# Side-chain changes in a minibinder against Coxiella burnetii oligoribonuclease

An arginine, distant in sequence from its neighbours in the site, stood beside the helix that formed most of the binding surface on oligoribonuclease from Coxiella burnetii. A 65-residue minibinder met this surface with its second and third helices.

Target sequence: MDFSDDNLIWLDLEMTGLDPERDRIIEIATIVTNSHLDILAEGPAFAIHQPDKLLTAMDNWNTSHHTASGLLERVKNSSVDEVEAETLTLAFLEKYVSAGKSPLCGNSVCQDRRFLSRYMPRLNQFFHYRHLDVTTLKILAQRWAPQIAAAHIKESQHLALQDIRDSIEELRYYRAHLLNLSK

Starting binder: SPMTAEELIKKAESLLANGTILSDEEIMDLIREIAAILRAGGDPADPNFRRAVRRVAELVKQNDQ

Co-folded model of the target and the binder:
Amino acid sequence: MDFSDDNLIWLDLEMTGLDPERDRIIEIATIVTNSHLDILAEGPAFAIHQPDKLLTAMDNWNTSHHTASGLLERVKNSSVDEVEAETLTLAFLEKYVSAGKSPLCGNSVCQDRRFLSRYMPRLNQFFHYRHLDVTTLKILAQRWAPQIAAAHIKESQHLALQDIRDSIEELRYYRAHLLNLSK
Amino acid sequence: SPMTAEELIKKAESLLANGTILSDEEIMDLIREIAAILRAGGDPADPNFRRAVRRVAELVKQNDQ
């Protein structure tokens, strides 16, 4: 039985750009861990269909990045829209934690929160308003312990589910090397 | 026991036809029915399951109007 209100929901989004007013979500993935960062379940990963006009309006960086990862092709071929992805993600999360209990976990999740608030408001409300943002620890490590920060090497596949696994591993790294949880 | 996907489709279609506006809690109850189907071993690729999800998503969109 893996249900617990102490479980942590990890999330990553891929978007067409940085402005929630003009840009849209094109991928969502979630992973649930316990409070000790053991993965309990990987949720469904969805490429979210968007109109061609939105996809062709992306800047060169986003076009190149999402083409190289294969995400752009998956988005064009997807039959899943934003609300369906939200619904299925919520159905997955309900099995592991009560609404409102988990902070939003990941890297730089303030940006994800802006998009969730606009396009997936029920999923947004399922998280507690607080964040567990691994980027905060990265920022501190870079300033307080630059050798520890430099020794952490990530392999990015530019896919939401793999990026979540990377975030969890990054936090495990800081737990072991930065936080020093002595008795 | 949980609703079948067919029963959920019929429920959602009735609510759509009547123009019913659901509370946030009522929407979450429908999402819990989707979760219950999956927990009982339902195949997420099943066409009836996918149609059930789509009808619930249509209700959510109707609510957001």

All structures and shifts in binding described here came from computation, not measurement. The target helix presented a largely nonpolar strip (Val83, Thr87, Leu88, Leu90 and Ala91), bordered by the charges of Asp81, Glu84, Glu94, Lys95 and that arginine, Arg122. Each mutant was built from and compared with the current lead, initially the starting binder.

## M28F+I31W+V56S

Binder Met28 lay against target Glu94, Ile31 covered Leu90 and Ala91, and Val56 grazed Thr87. The mutant ranked far worse. It could not be placed reliably on the target, so crowding by the two aromatic rings was only a possible explanation.

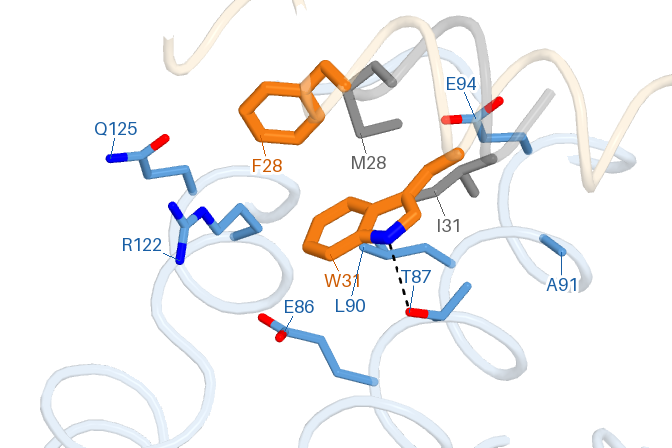
I31W and M28F near target Leu90, Ala91 and Glu94, with old side chains gray, new ones orange and target residues blue. These views use one predicted model apiece and draw its polar contacts as dashes; the text counts only contacts that most of the models share.

## R54K+D64Q

Binder Arg54 and Asp64 formed salt bridges with target Glu84 and Arg122, respectively. Replacing both was probably damaging, according to the prediction. Lys54 kept its bridge, whereas neutral Gln64 only brushed Arg122, suggesting that any cost came from the lost charge pair.

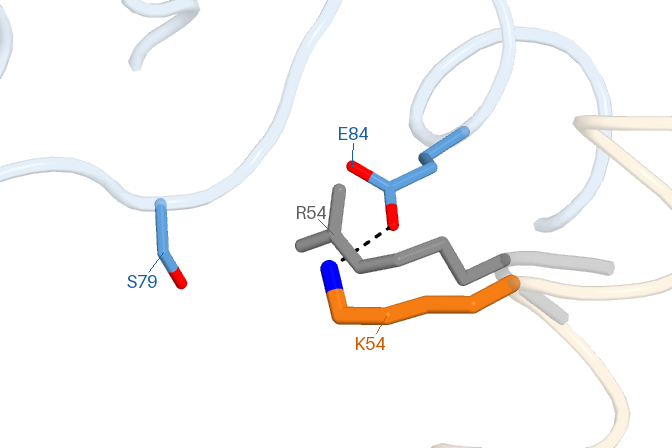
R54K beside target Ser79 and Glu84.

## A35M+A57I+D64E

Binder Ala35 sat against target Ala91, Ala57 met Val83 and Glu84, and Asp64 paired with Arg122. These changes were predicted to be severely damaging, and no dependable bound arrangement emerged. Enlarging two closely packed alanines may have held the helices apart.

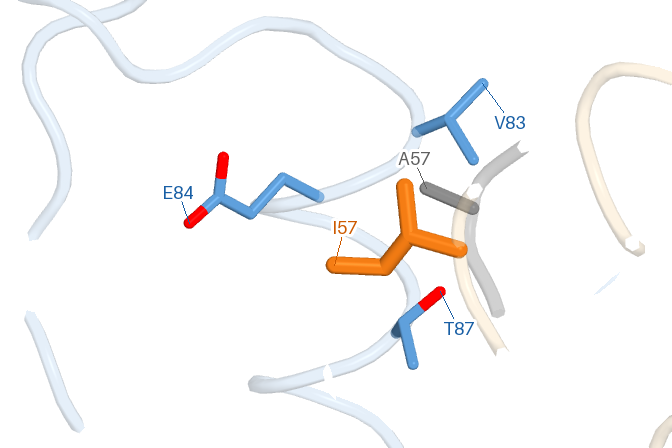
A57I with target Val83, Glu84 and Thr87.

## D24E+M28R+V60I

Binder Asp24 had no lasting target contact, Met28 touched Glu94, and Val60 rested on Val83 and Arg122. This mutant ranked better and became the current lead. Glu24 formed a salt bridge with target Arg122, Arg28 skimmed Glu94 and Ala99, and Ile60 stayed against Val83. Glutamate's longer reach or isoleucine's extra carbon may have helped, although neither was isolated.

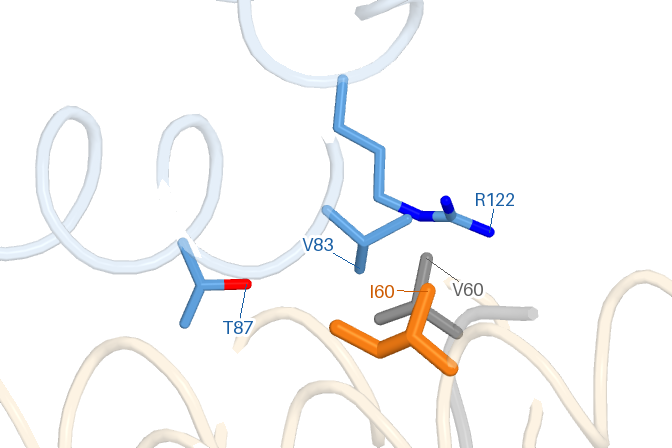
V60I with target Val83, Thr87 and Arg122.

## I60E

Binder Ile60 contacted target Val83. Glutamate in its place ranked far worse, leaving the complex without a trustworthy structure. Stripping water from a carboxylate against a nonpolar side chain was the likely penalty.

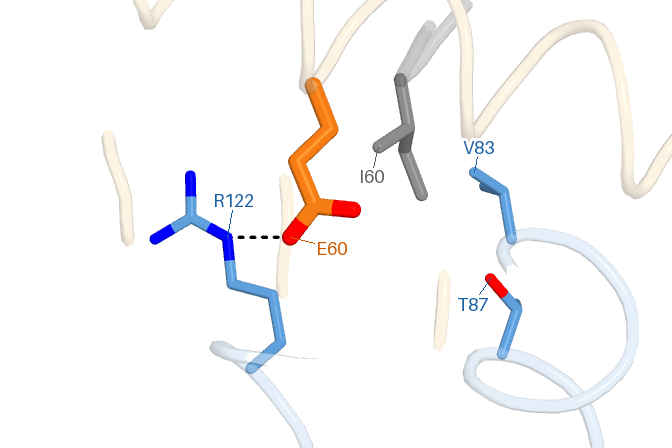
I60E near target Val83, Thr87 and Arg122.

## I60D

The same binder isoleucine on target Val83 was changed to aspartate. The predicted damage was large, and the binder's placement was again unresolved. That both acids failed pointed to charge more than length, despite the nearby target Arg122.

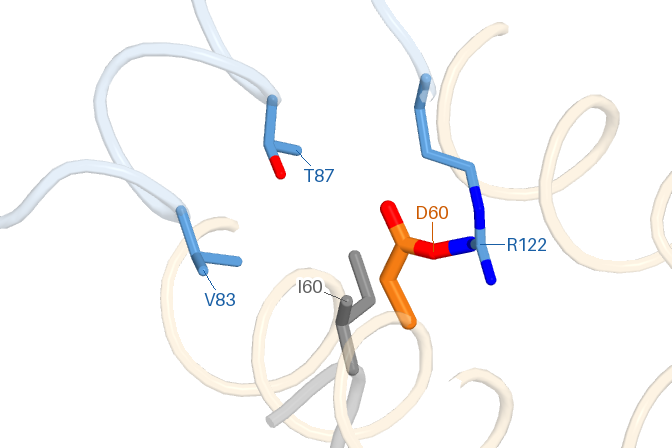
I60D near target Val83, Thr87 and Arg122.

## I31R

Binder Ile31 covered target Leu90 and Ala91. Arginine was predicted to be tolerated, ranking about level, and was not kept. Arg31 lay along target Thr87 and Leu90, while binder Arg54 gained a hydrogen bond to the Ser79 backbone. Arginine's hydrocarbon stem plausibly stood in for isoleucine.

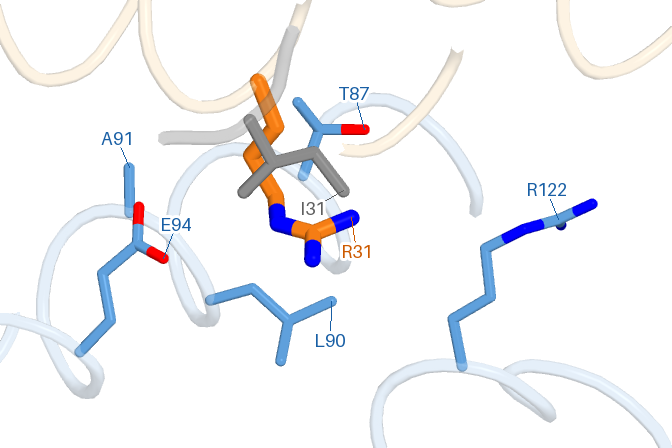
I31R with target Thr87, Leu90 and Ala91.

## I31V+F49Y

Binder Ile31 met target Leu90 and Ala91, and Phe49 rested on Leu88. The double mutant ranked far worse. Both new residues kept the same partners, so the contacts did not explain the drop.

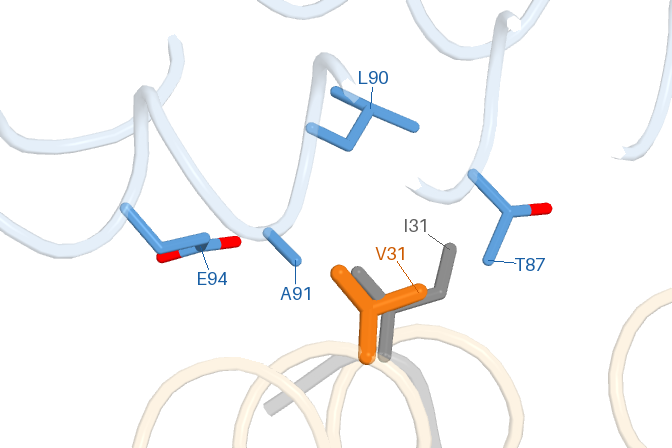
I31V facing target Leu90 and Ala91.

## E24D+R28Q

Binder Glu24 paired with target Arg122, while Arg28 lightly touched Glu94 and Ala99. Together the changes were predicted to be damaging. Neither new residue held a stable contact, and binder Ile31 lost target Ala91. Aspartate seemed too short to reach Arg122, as in the starting binder.

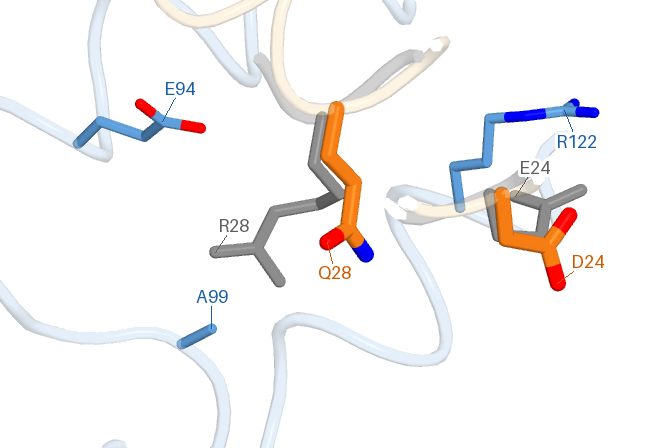
E24D and R28Q with target Glu94, Ala99 and Arg122.

## R28V+I60Q

Binder Arg28 skimmed target Glu94 and Ala99, and Ile60 sat on Val83. The result ranked far worse, even though Gln60 contacted target Val83 and Arg122 and hydrogen-bonded to Thr87. Val28 grazed Glu94, and binder Ile31 lost Ala91. A nonpolar preference at position 60 would fit this mutant and both acids.

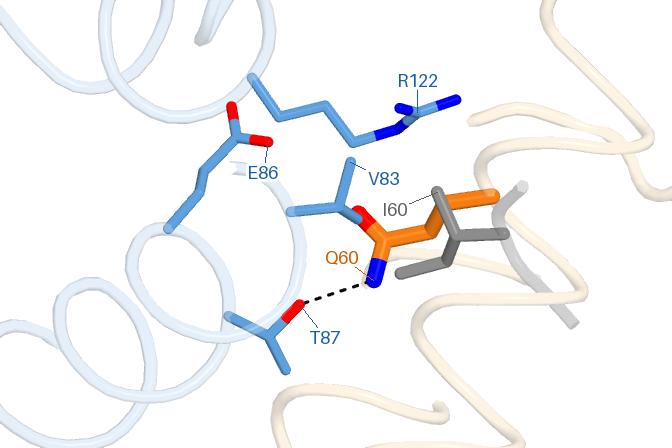
I60Q among target Val83, Glu86, Thr87 and Arg122.

## A35L+R50W

Binder Ala35 abutted target Ala91, while Arg50 had no regular partner. The pair was predicted to be highly damaging. Trp50 reached target Phe46, Val80 and Leu88, but Leu35 met Glu94 and Lys95 instead of Ala91. As with methionine earlier, position 35 may have lacked room.

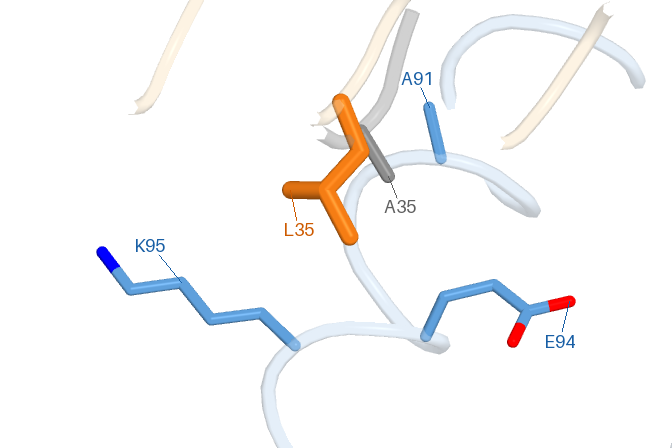
A35L beside target Ala91, Glu94 and Lys95.

## E24Y+I31T

Binder Glu24 bridged to target Arg122, and Ile31 lay over Leu90 and Ala91. This mutant ranked worse. Tyr24 settled against target Gln125, and Thr31 retained both neighbours. The lost salt bridge, or a hydroxyl on nonpolar surface, could have been responsible.

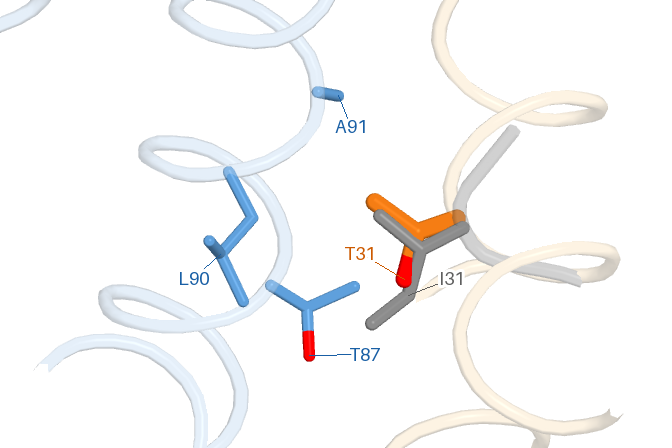
I31T with target Thr87, Leu90 and Ala91.

## P44I

Pro44, in a binder loop, made no consistent target contact. Isoleucine was predicted to be slightly advantageous and was carried forward. It reached Leu88 and the target's own Pro44, probably extending the hydrophobic interface.

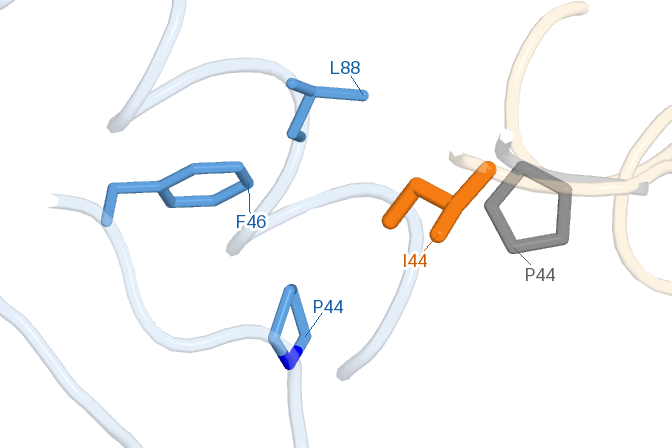
Binder P44I near target Pro44, Phe46 and Leu88.

## D64Y

Binder Asp64 formed a salt bridge with target Arg122. With tyrosine there, the design ranked worse. Tyr64 leaned on Arg122 and hydrogen-bonded to it, and binder Leu38 and Arg39 gained contacts, but these apparently did not make up for the charge pair.

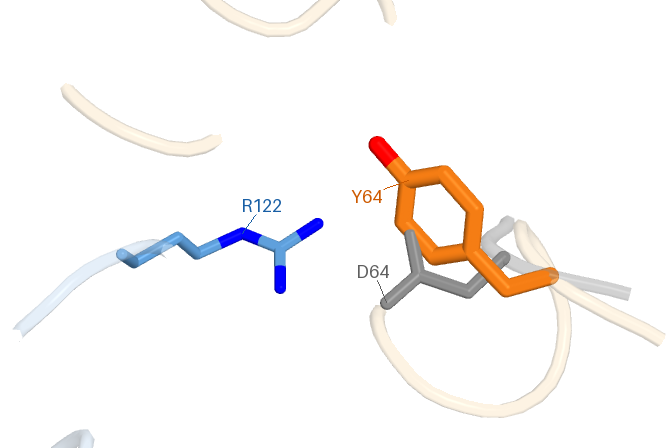
D64Y beside target Arg122.

## S14E+A45N

Neither Ser14, in the binder's first helix, nor Ala45, in its loop, steadily engaged the target. The mutant ranked slightly better and became the current lead. The new residues also lacked target partners, leaving the gain unexplained by contacts.

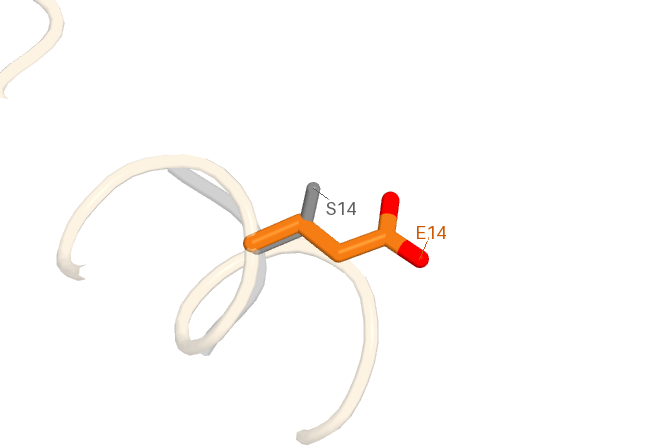
S14E, with no target residue close enough to draw.

## R39H+R50D+D64Y

Binder Arg39 brushed target Glu94 and Lys95, Arg50 grazed Phe46, Val80, Glu84 and Leu88, and Asp64 paired with Arg122. The combination was predicted to be damaging. His39 hydrogen-bonded to the backbone of target Ala91 and Phe92, but Asp50 had no lasting contact and Tyr64 scarcely reached Arg122. Binder Glu24 also lost its bridge, and Ile44 lost target Leu88. Leaving Arg122 without either acid probably contributed.

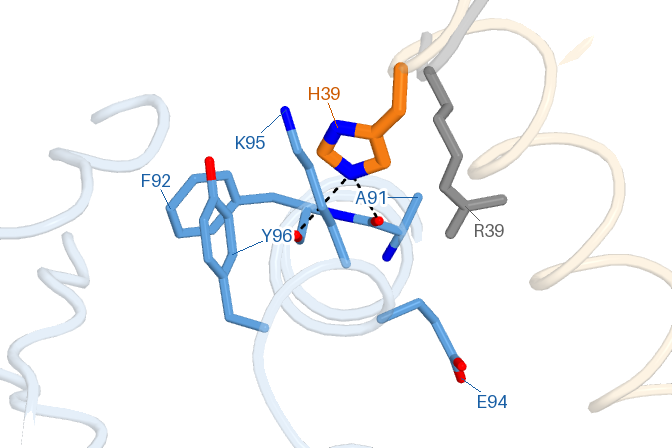
R39H with target Ala91, Phe92, Glu94 and Lys95.

## I34L+N48E

Binder Ile34 touched target Ala91, and Asn48 had no stable target partner. A slight advantage was predicted, and both changes entered the current lead. Leu34 only skimmed target Thr87 and Ala91, and Glu48 remained unpaired. However, binder Leu38 gained target Lys95, Ile44 gained Phe92, and Arg39 hydrogen-bonded to the Glu94 backbone, suggesting a small, favorable resettling.

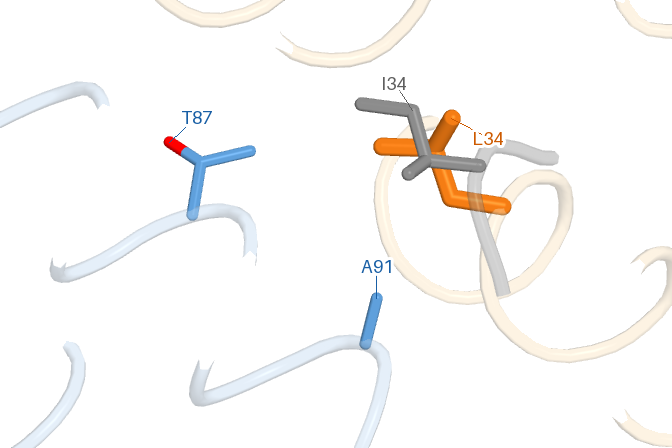
I34L near target Thr87 and Ala91.

## L38E+V56Y

Binder Leu38 lay against target Ala91 and Lys95, and Val56 against Thr87. Replacing them gave a far worse ranking. Glu38 formed a salt bridge with Lys95 but left Ala91, Tyr56 held no steady contact, and the recent gains of binder Arg39 and Ile44 disappeared. Disrupted packing seemingly outweighed the new charge pairs, which included binder Arg32 with target Glu94.

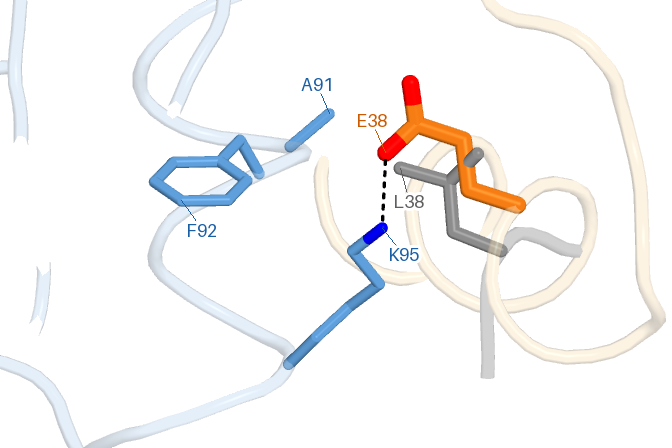
L38E with target Ala91, Phe92 and Lys95.

## R54L

Binder Arg54 hydrogen-bonded to target Ser79 and formed a salt bridge with Glu84. Leucine was predicted to be tolerated, with essentially no shift in rank, and was not adopted. Leu54 merely brushed Glu84, implying that these polar contacts added little on balance, perhaps because water competed for them.

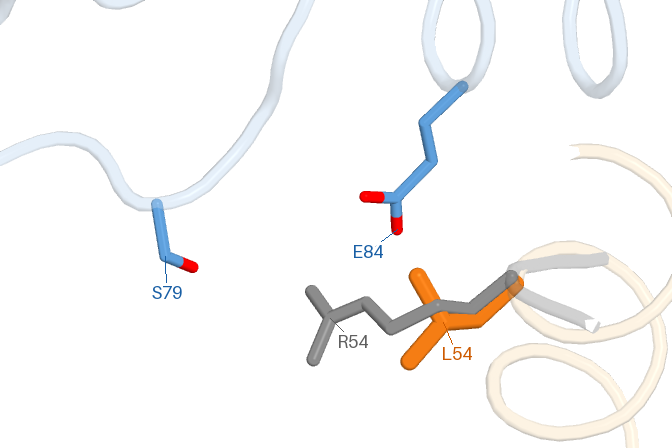
R54L beside target Ser79 and Glu84.

## The final design and what the predictions favored

The best design carried S14E+D24E+M28R+I34L+P44I+A45N+N48E+V60I. It ranked far better than the starting binder, and its interface was predicted with confidence.

Final binder: SPMTAEELIKKAEELLANGTILSEEEIRDLIRELAAILRAGGDINDPEFRRAVRRVAELIKQNDQ

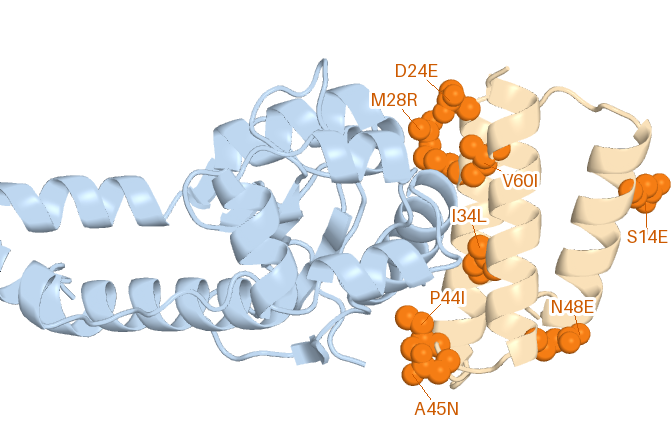
The final complex, with the target pale blue, the binder pale orange and side chains that differ from the start as orange spheres.

The predictions favored close nonpolar cover of the target helix: binder Ile60 and Ala57 on Val83, Val53 and Val56 on Thr87, Phe49 and Ile44 on Leu88, Ile31 on Leu90, and Ala35 and Leu38 on Ala91. They also favored two acids at target Arg122, a glutamate at binder position 24 and an aspartate at 64. There was some latitude at binder position 31, which accepted arginine, and at 54, whose salt bridge appeared dispensable.

The clearest things to avoid were an acid at binder position 60 and the loss of a charge pair with target Arg122. Enlarging binder Ala35 or Ala57, or replacing Leu38 or Val56 with polar or bulky residues, also looked unfavorable, although these changes were tried only in combination. Added hydrogen bonds and salt bridges did not rescue predicted binding in mutants that gave up nonpolar packing at the centre of the site.